Target, a Cupin 2 conserved barrel domain-containing protein from Corynebacterium: MRINEHEWELVEGLNLPYQEDENSTHAQSRQARAVPQVTKVAELEGATVVRLSFRAGDTMANHKAPRPILVLGQTGSVTFTIGDADAGEPVDEITLAPGKAVHVDEGKIHALHADAPAVVTLLILG

Starting design, a 94-residue minibinder: SKEEEERYRRIIEKLARELIEAIKKGKSLDELEEIASRLLKNASEYFAKLEKPTKEDIEFLKSIKRRIKKEWEKSNYGDEGESWFIILDLLINN

Backbone model:
């Protein structure tokens, strides 16, 4: 039961890799052509914390969020693209790795791809 | 455009039916992920091309999610589809 408002909150598990279900037919590592594992780690005042854990080849295709986001490299490297070439927009490409982050305005198209296992933290701001 | 939006909805509906049937038939997770990835790509592009999603746009994706999740929960696949549903929720909850 919550009697008083919390002044702080610890968030753990930001860098956990893709976790295979032991009962899954995918127990063996395979060339992935699918989406990363997406886990909502926390819902905080001011931010929703999401972990994206990529297998080699996983892609999160072009999309946009209704809120600004901040994406932080946690392990490995993820290629982060901003803009939609199909719509005639300029396209920027950034490599996200530990120590790097990218802020993206609400409504701005972006995509993520990993050539090797990687993890990023997605913060949905607001 | 309105025509482009309707085309996306038709494609997403078709992929949702394919995914539901594949779940019912007990297809491999690789086969399911292939269909789901195409569905999610089209759903993301559909919403990306909207200036602002209407209530009808949001209800369409909510319905797609509910139908797939209902069939998934009857299956023995475990938690592998959870990422698909979270991705749909991220699109829906704007």
């Amino acid at each position: 039961m919550r009697i008083n408002e919390h002044e702080w909150e610890l968030v753990e598990g930001l860098n956990l890799p893709y976790q295979e279900d032991e009962n899954s037919t995918h127990a063996q590592s395979r060339q992935a052509r699918a989406v990363p594992q997406v886990t909502k780690v926390a819902e905080l005042e001011g931010a929703t914390v999401v972990r994206l854990s990529f297998r080699a080849g996983d892609t999160m295709a072009n999309h946009k969020a209704p809120r600004p986001i901040l994406v932080l490299g946690q392990t490995g490297s993820v290629t982060f693209t901003i803009g939609d070439a199909d719509a005639g927009e300029p396209v920027d490409e950034i490599t996200l790795a530990p120590g790097k982050a990218v802020h993206v305005d609400e409504g701005k198209i972006h995509a993520l791809h990993a050539d090797a296992p990687a993890v990023v933290t997605l913060l949905i701001l607001g | 455009s309105k025509e482009e939006e309707e085309r996306y909805r038709r494609i997403i509906e078709k992929l949702a039916r394919e995914l539901i049937e594949a779940i019912k038939k007990g297809k491999s997770l690789d086969e399911l992920e292939e269909i789901a990835s195409r569905l999610l790509k089209n759903a993301s592009e559909y919403f990306a091309k909207l200036e602002k999603p209407t209530k009808e746009d949001i209800e369409f994706l909510k319905s797609i999610k509910r139908r797939i999740k209902k069939e998934w929960e009857k299956s023995n696949y475990g938690d592998e589809g959870e990422s698909w549903f979270i991705i749909l929720d991220l699109l829906i909850n704007n």

The site spans target strands and loops, with nonpolar residues such as Val35, Val38 and Met60 and a more polar stretch at Asn62, His63 and Lys64. The binder meets it mainly through helices 2 and 4. Every structure and binding outcome here is computed rather than measured. Each design makes one substitution in the incumbent, the best design so far, and is compared with it.

What does glutamate in place of Asp30 do in binder helix 2?

Result: Predicted binding is about the same, and the starting design remains the incumbent. Aspartate only grazes target Arg30. The longer glutamate also brushes target Ala27 and Ser29 without engaging them firmly, while binder Ser44 loses its packing on target His63.

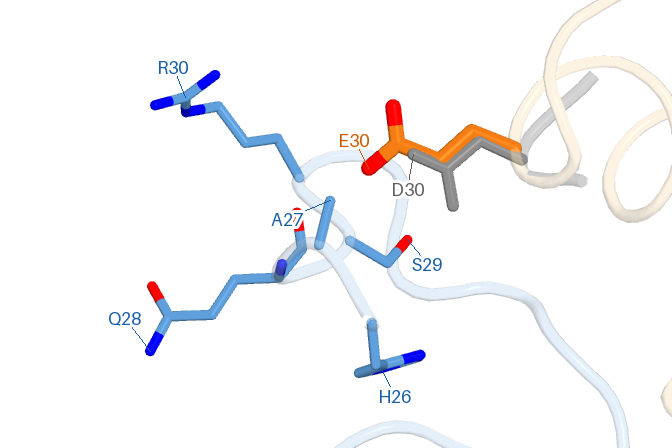
Glutamate (orange) in place of binder Asp30 (gray), with target His26 through Arg30 (blue). Here and below, any dashes link polar atoms that lie close in one sampled model; the text counts only contacts that most of the models share.

How does asparagine in place of Glu45 fare, further along binder helix 2?

Result: The design scores level with the incumbent and is set aside. Charged or neutral, the side chain only skims target Asn62, suggesting that its charge matters little. Binder Ser44 again slips off target His63.

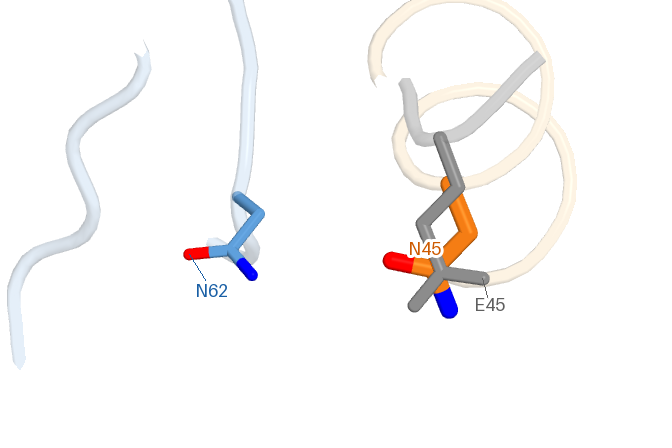
Asparagine in place of binder Glu45, with target Asn62.

What about glutamate in place of Phe47, also in binder helix 2?

Result: This design is predicted to bind worse and is dropped. Phenylalanine makes only glancing contact with target Lys64. An acid might seem a natural partner for that lysine, but the variant cannot be placed reliably on the target, so contacts do not explain the loss.

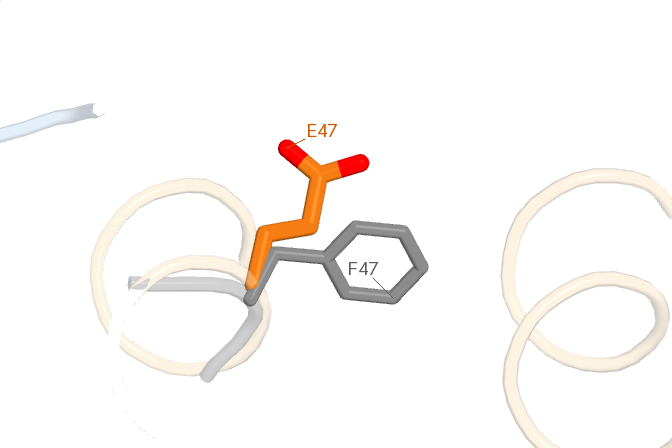
Glutamate in place of binder Phe47, overlaid on the earlier design's pose.

What happens with glutamate in place of Leu29, early in binder helix 2?

Result: The prediction is essentially unchanged, and the incumbent stays. Leucine rests against target His26, whereas glutamate lies against target Ser24 and hydrogen-bonds to it. This polar loop appears to accept either kind of contact.

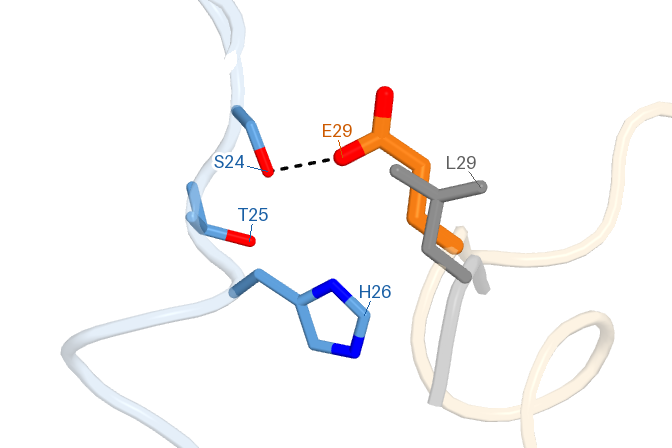
Glutamate in place of binder Leu29, with target Ser24, Thr25 and His26.

How does methionine in place of Ile86, in binder helix 4, compare?

Result: It ties in silico, so isoleucine stays. The flexible methionine keeps the contact with target Val38 and also reaches target Lys40. Binder Glu33 gains packing and a hydrogen bond with target His26, while binder Ser83 loses its packing on Val38. Added contacts need not bring a net gain.

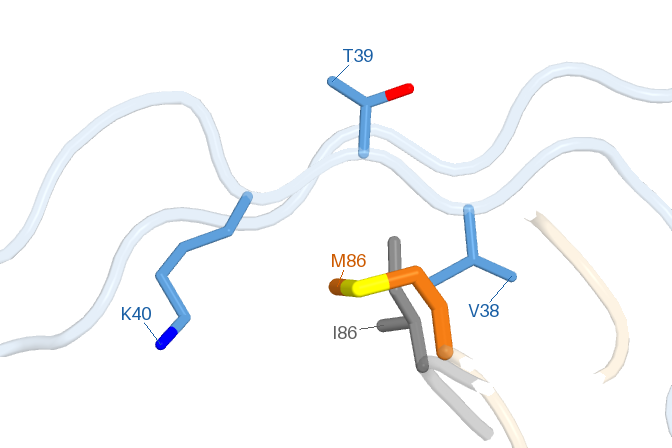
Methionine in place of binder Ile86, with target Val38, Thr39 and Lys40.

What follows from leucine in place of Ser37, midway along binder helix 2?

Result: Predicted binding is far weaker, and serine is retained. Serine lightly touches target Arg33, Ala34 and Val35, while the leucine variant has no dependable modelled pose. There may be too little room beside this loop for a bulky side chain.

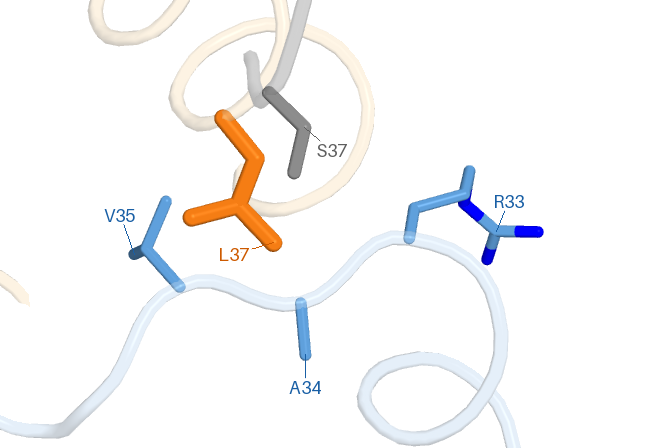
Leucine in place of binder Ser37, with target Arg33, Ala34 and Val35.

And tryptophan in place of Ala48, near the end of binder helix 2?

Result: The design scores far below the incumbent and is discarded. Alanine nestles against target Lys64 and Ile109, with a backbone hydrogen bond to Lys64. The variant's placement is uncertain, but a large indole ring plausibly prevents such a close approach.

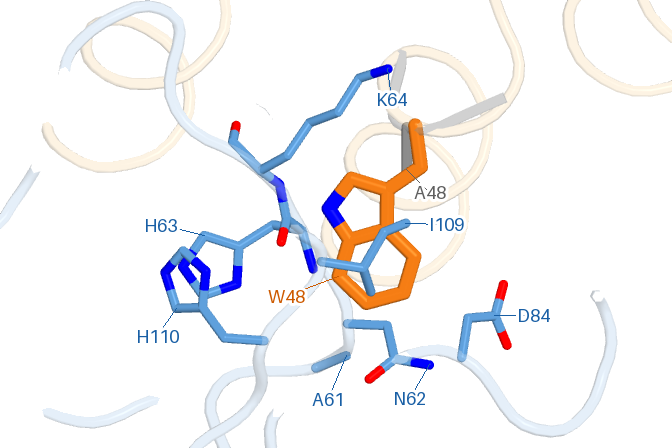
Tryptophan in place of binder Ala48, overlaid on the earlier design's pose, with target residues including His63, Lys64 and Ile109.

What is the effect of aspartate in place of Glu51, in a binder loop?

Result: Predicted binding holds steady, and the incumbent stands. Both acids sit at the fringe of target Lys64. A hydrogen bond appears between binder Glu80 and target Tyr18, without evident benefit.

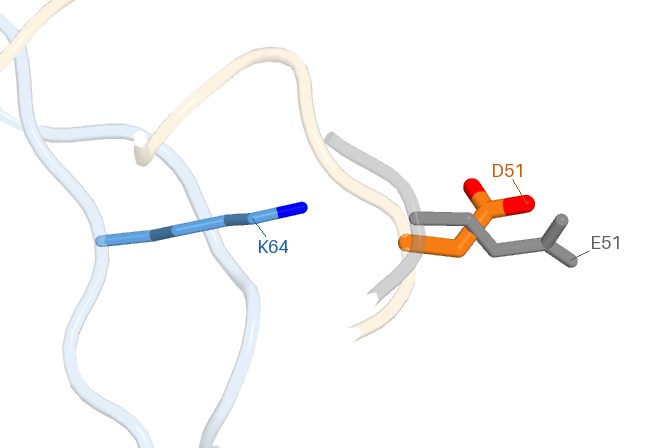
Aspartate in place of binder Glu51, with target Lys64.

How does the binder respond to threonine in place of Asp30?

Result: It comes out even in the prediction, so aspartate stays. A faint contact with target Arg30 gives way to a faint one with target His26, and binder Lys41 stops packing against target Ala61. The negative charge here seems dispensable.

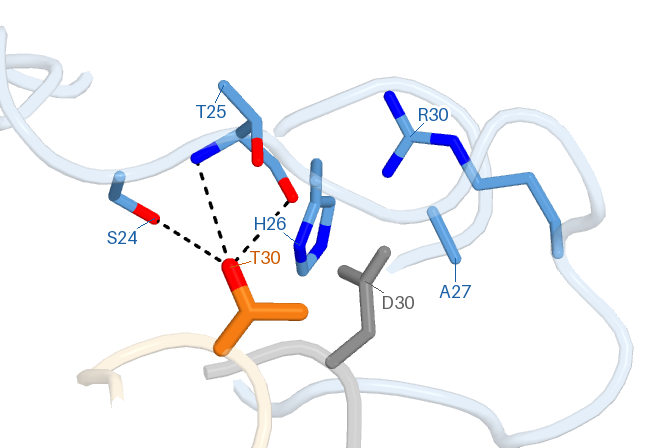
Threonine in place of binder Asp30, with target Ser24 through Ala27 and Arg30.

What comes of valine in place of Leu90, in binder helix 4?

Result: The design underperforms in silico, and leucine is kept. Leucine only just reaches target Ile124, on a strand, and the valine variant cannot be positioned with confidence, so the contacts leave the cause open. Valine is shorter and less suited to a helix, and either property could contribute.

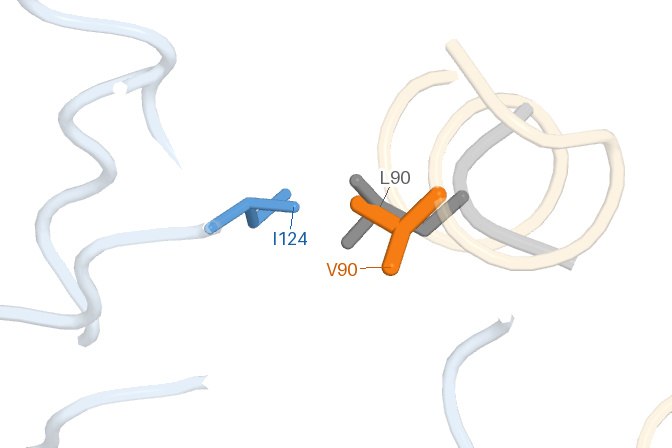
Valine in place of binder Leu90, with target Ile124.

What does serine in place of Phe47 do to the binder?

Result: It is predicted to bind about as well, and the substitution is not kept. Serine, like phenylalanine, scarcely reaches target Lys64, so the aromatic ring apparently contributes little. Binder Lys41 and Ser44 lose their packing on target Ala61 and His63, respectively.

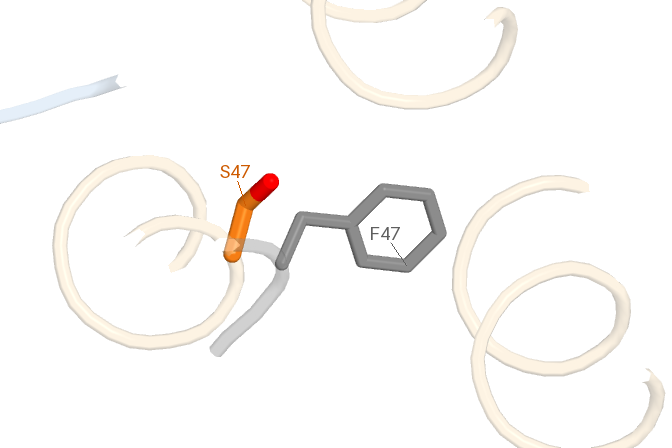
Serine in place of binder Phe47.

How does asparagine in place of binder Asp30 compare?

Result: Predicted binding hardly moves, and the starting design is still the incumbent. Where aspartate grazes target Arg30, the neutral amide settles against target Gln31 and hydrogen-bonds to its backbone. Binder Ala48 meanwhile loses contact with target Ile109. With glutamate, threonine and asparagine all matching aspartate, this position looks tolerant of polar side chains.

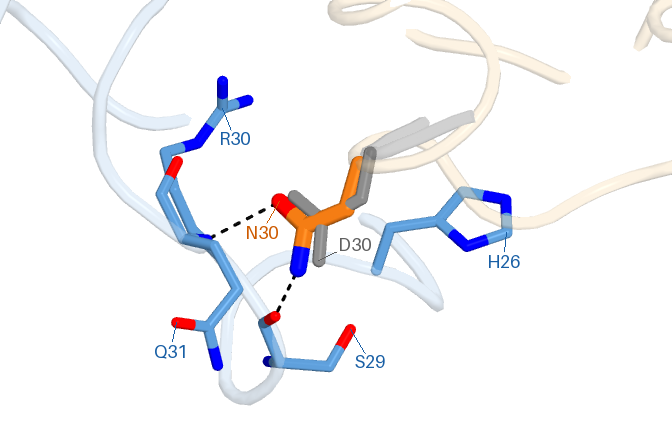
Asparagine in place of binder Asp30, with target His26, Ser29, Arg30 and Gln31.

What happens with asparagine in place of binder Phe47?

Result: Predicted binding is far stronger, and this design becomes the incumbent. Phenylalanine merely brushes target Lys64, but asparagine lies against target His63 and hydrogen-bonds to the Lys64 backbone. Nearby, binder Ser44 shifts from target His63 to Ala61, and binder Leu91 comes to rest on His63. Binder Lys41 loses its contact with Ala61, and binder Ala48 its backbone hydrogen bond to Lys64.

The amide probably has the length and polarity to meet this loop's backbone. That would fit the other variants, since serine is shorter, glutamate is longer and charged, and the phenylalanine ring cannot form such a bond.

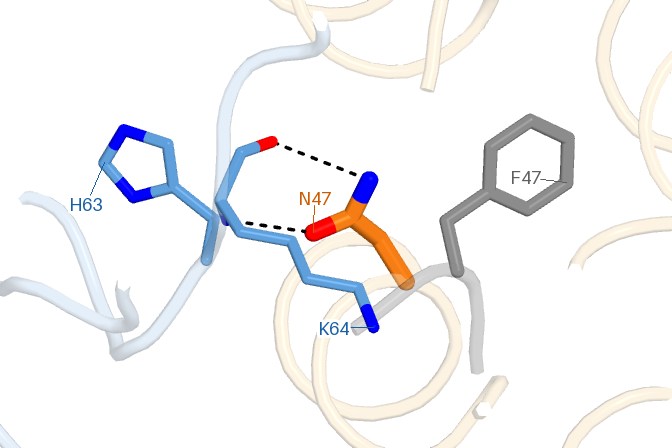
Asparagine in place of binder Phe47, with target His63 and Lys64.

What is the effect of proline in place of binder Ser37?

Result: The design scores about level with the new incumbent and is not carried forward. In the incumbent, serine hydrogen-bonds to the backbone of target Arg33. Proline instead leans on target Ala34, and the salt bridge from binder Glu34 to Arg33 disappears. Proline often strains a helix, so its acceptance where leucine fares badly suggests that compactness matters more here than the hydroxyl.

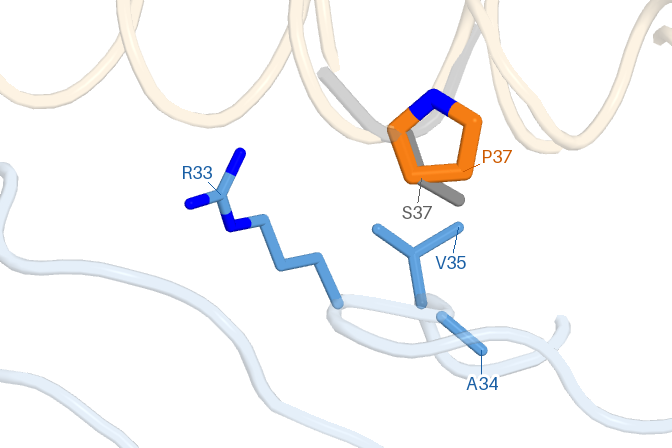
Proline in place of binder Ser37, with target Arg33, Ala34 and Val35.

How does alanine in place of binder Asn47 fare?

Result: It comes out far behind in the prediction, so asparagine stays. Alanine keeps no consistent contact with the target, giving up both the packing on His63 and the hydrogen bond to the Lys64 backbone. Binder Ala48 and Leu91 also part from target Ile109 and His63, respectively, and binder Glu34 loses its salt bridge with target Arg33. This supports the view that asparagine helps through its own interactions, beyond simply being smaller than phenylalanine.

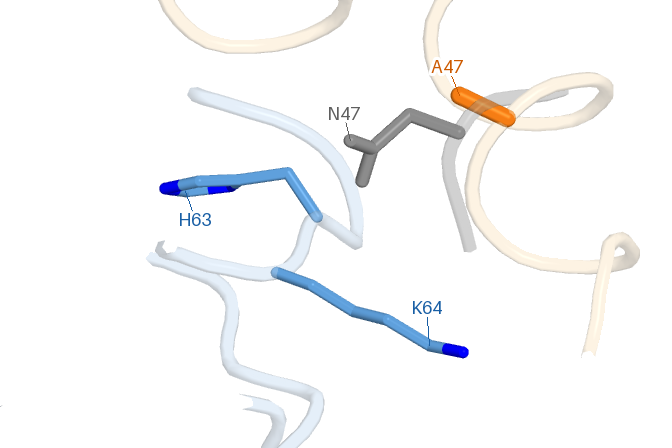
Alanine in place of binder Asn47, with target His63 and Lys64.

What about tyrosine in place of Ile87, in binder helix 4?

Result: This design is predicted to bind better and takes over as the incumbent, with Asn47 retained. Both side chains sit on the nonpolar patch formed by target Val35, Val38 and Met60. Elsewhere, binder Glu33 gains a hydrogen bond to target Tyr18, while the salt bridge between binder Glu34 and target Arg33 is lost. The broad aromatic ring may cover the patch more fully, although its unchanged partners do not establish that.

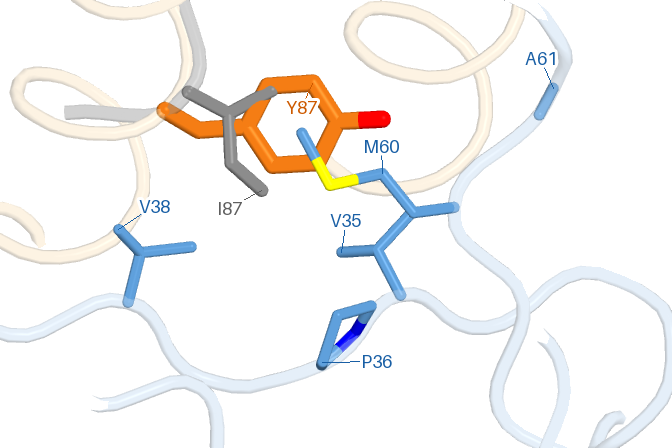
Tyrosine in place of binder Ile87, with target Val35, Pro36, Val38, Met60 and Ala61.

What does valine in place of Ser83 do in binder helix 4?

Result: The design scores far below the incumbent, and serine stays. Serine hydrogen-bonds to the backbone of target Val38, on a strand. Valine has no hydroxyl and rests against target Gln37 instead. Binder Glu33 also loses its hydrogen bond to target Tyr18, and binder Ile86 its contact with target Thr39. The missing polar link and the added bulk may together unseat the helix.

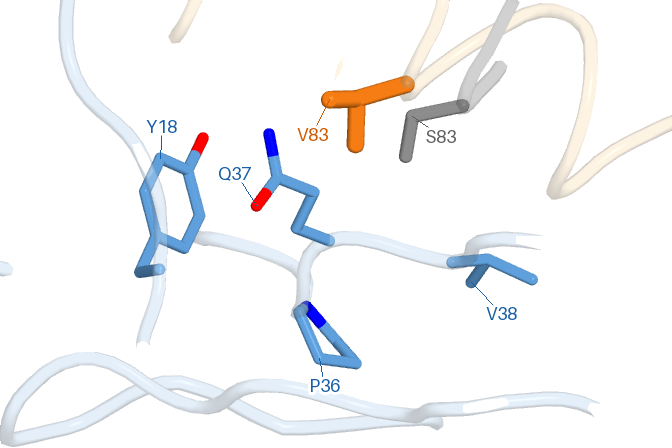
Valine in place of binder Ser83, with target Tyr18, Pro36, Gln37 and Val38.

The best design overall carries asparagine in place of Phe47 and tyrosine in place of Ile87. It is predicted to bind far better than the starting design, and its interface is modelled with confidence.

Final design: SKEEEERYRRIIEKLARELIEAIKKGKSLDELEEIASRLLKNASEYNAKLEKPTKEDIEFLKSIKRRIKKEWEKSNYGDEGESWFIYLDLLINN

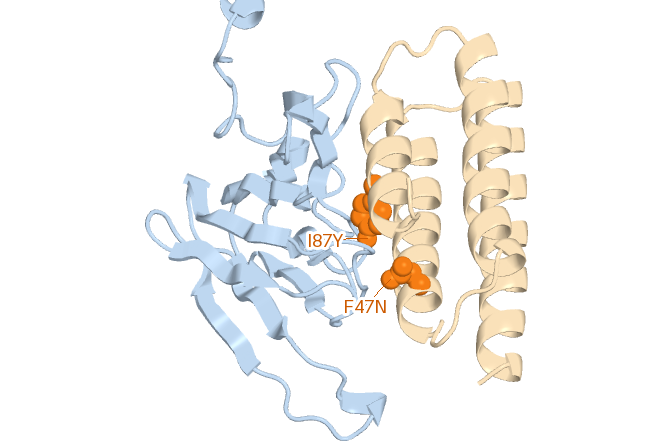
The whole final complex, with the target in pale blue, the binder in pale orange, and binder Asn47 and Tyr87 as orange spheres.

Against this target, the predictions favor short polar side chains that reach the target's backbone, combined with broad cover of its nonpolar patch. On binder helix 2, position 47 does best as asparagine, meeting target His63 and the Lys64 backbone. On binder helix 4, position 83 favors serine, bonded to the backbone of target Val38, and position 87 favors tyrosine across target Val35, Val38 and Met60. Nonpolar binder residues surround these: isoleucine or methionine serves at 86, Leu90 lies against target Leu122 in the final model, and Leu91 meets target His63. Binder positions 37 and 48 appear to need compact side chains.

The predictions argue against bulk at binder positions 37 and 48, valine at 83 or 90, and trading Asn47 for alanine, glutamate, serine or phenylalanine. Binder positions 29, 30, 45 and 51 accept the polar substitutions tried, with no predicted gain from any of them.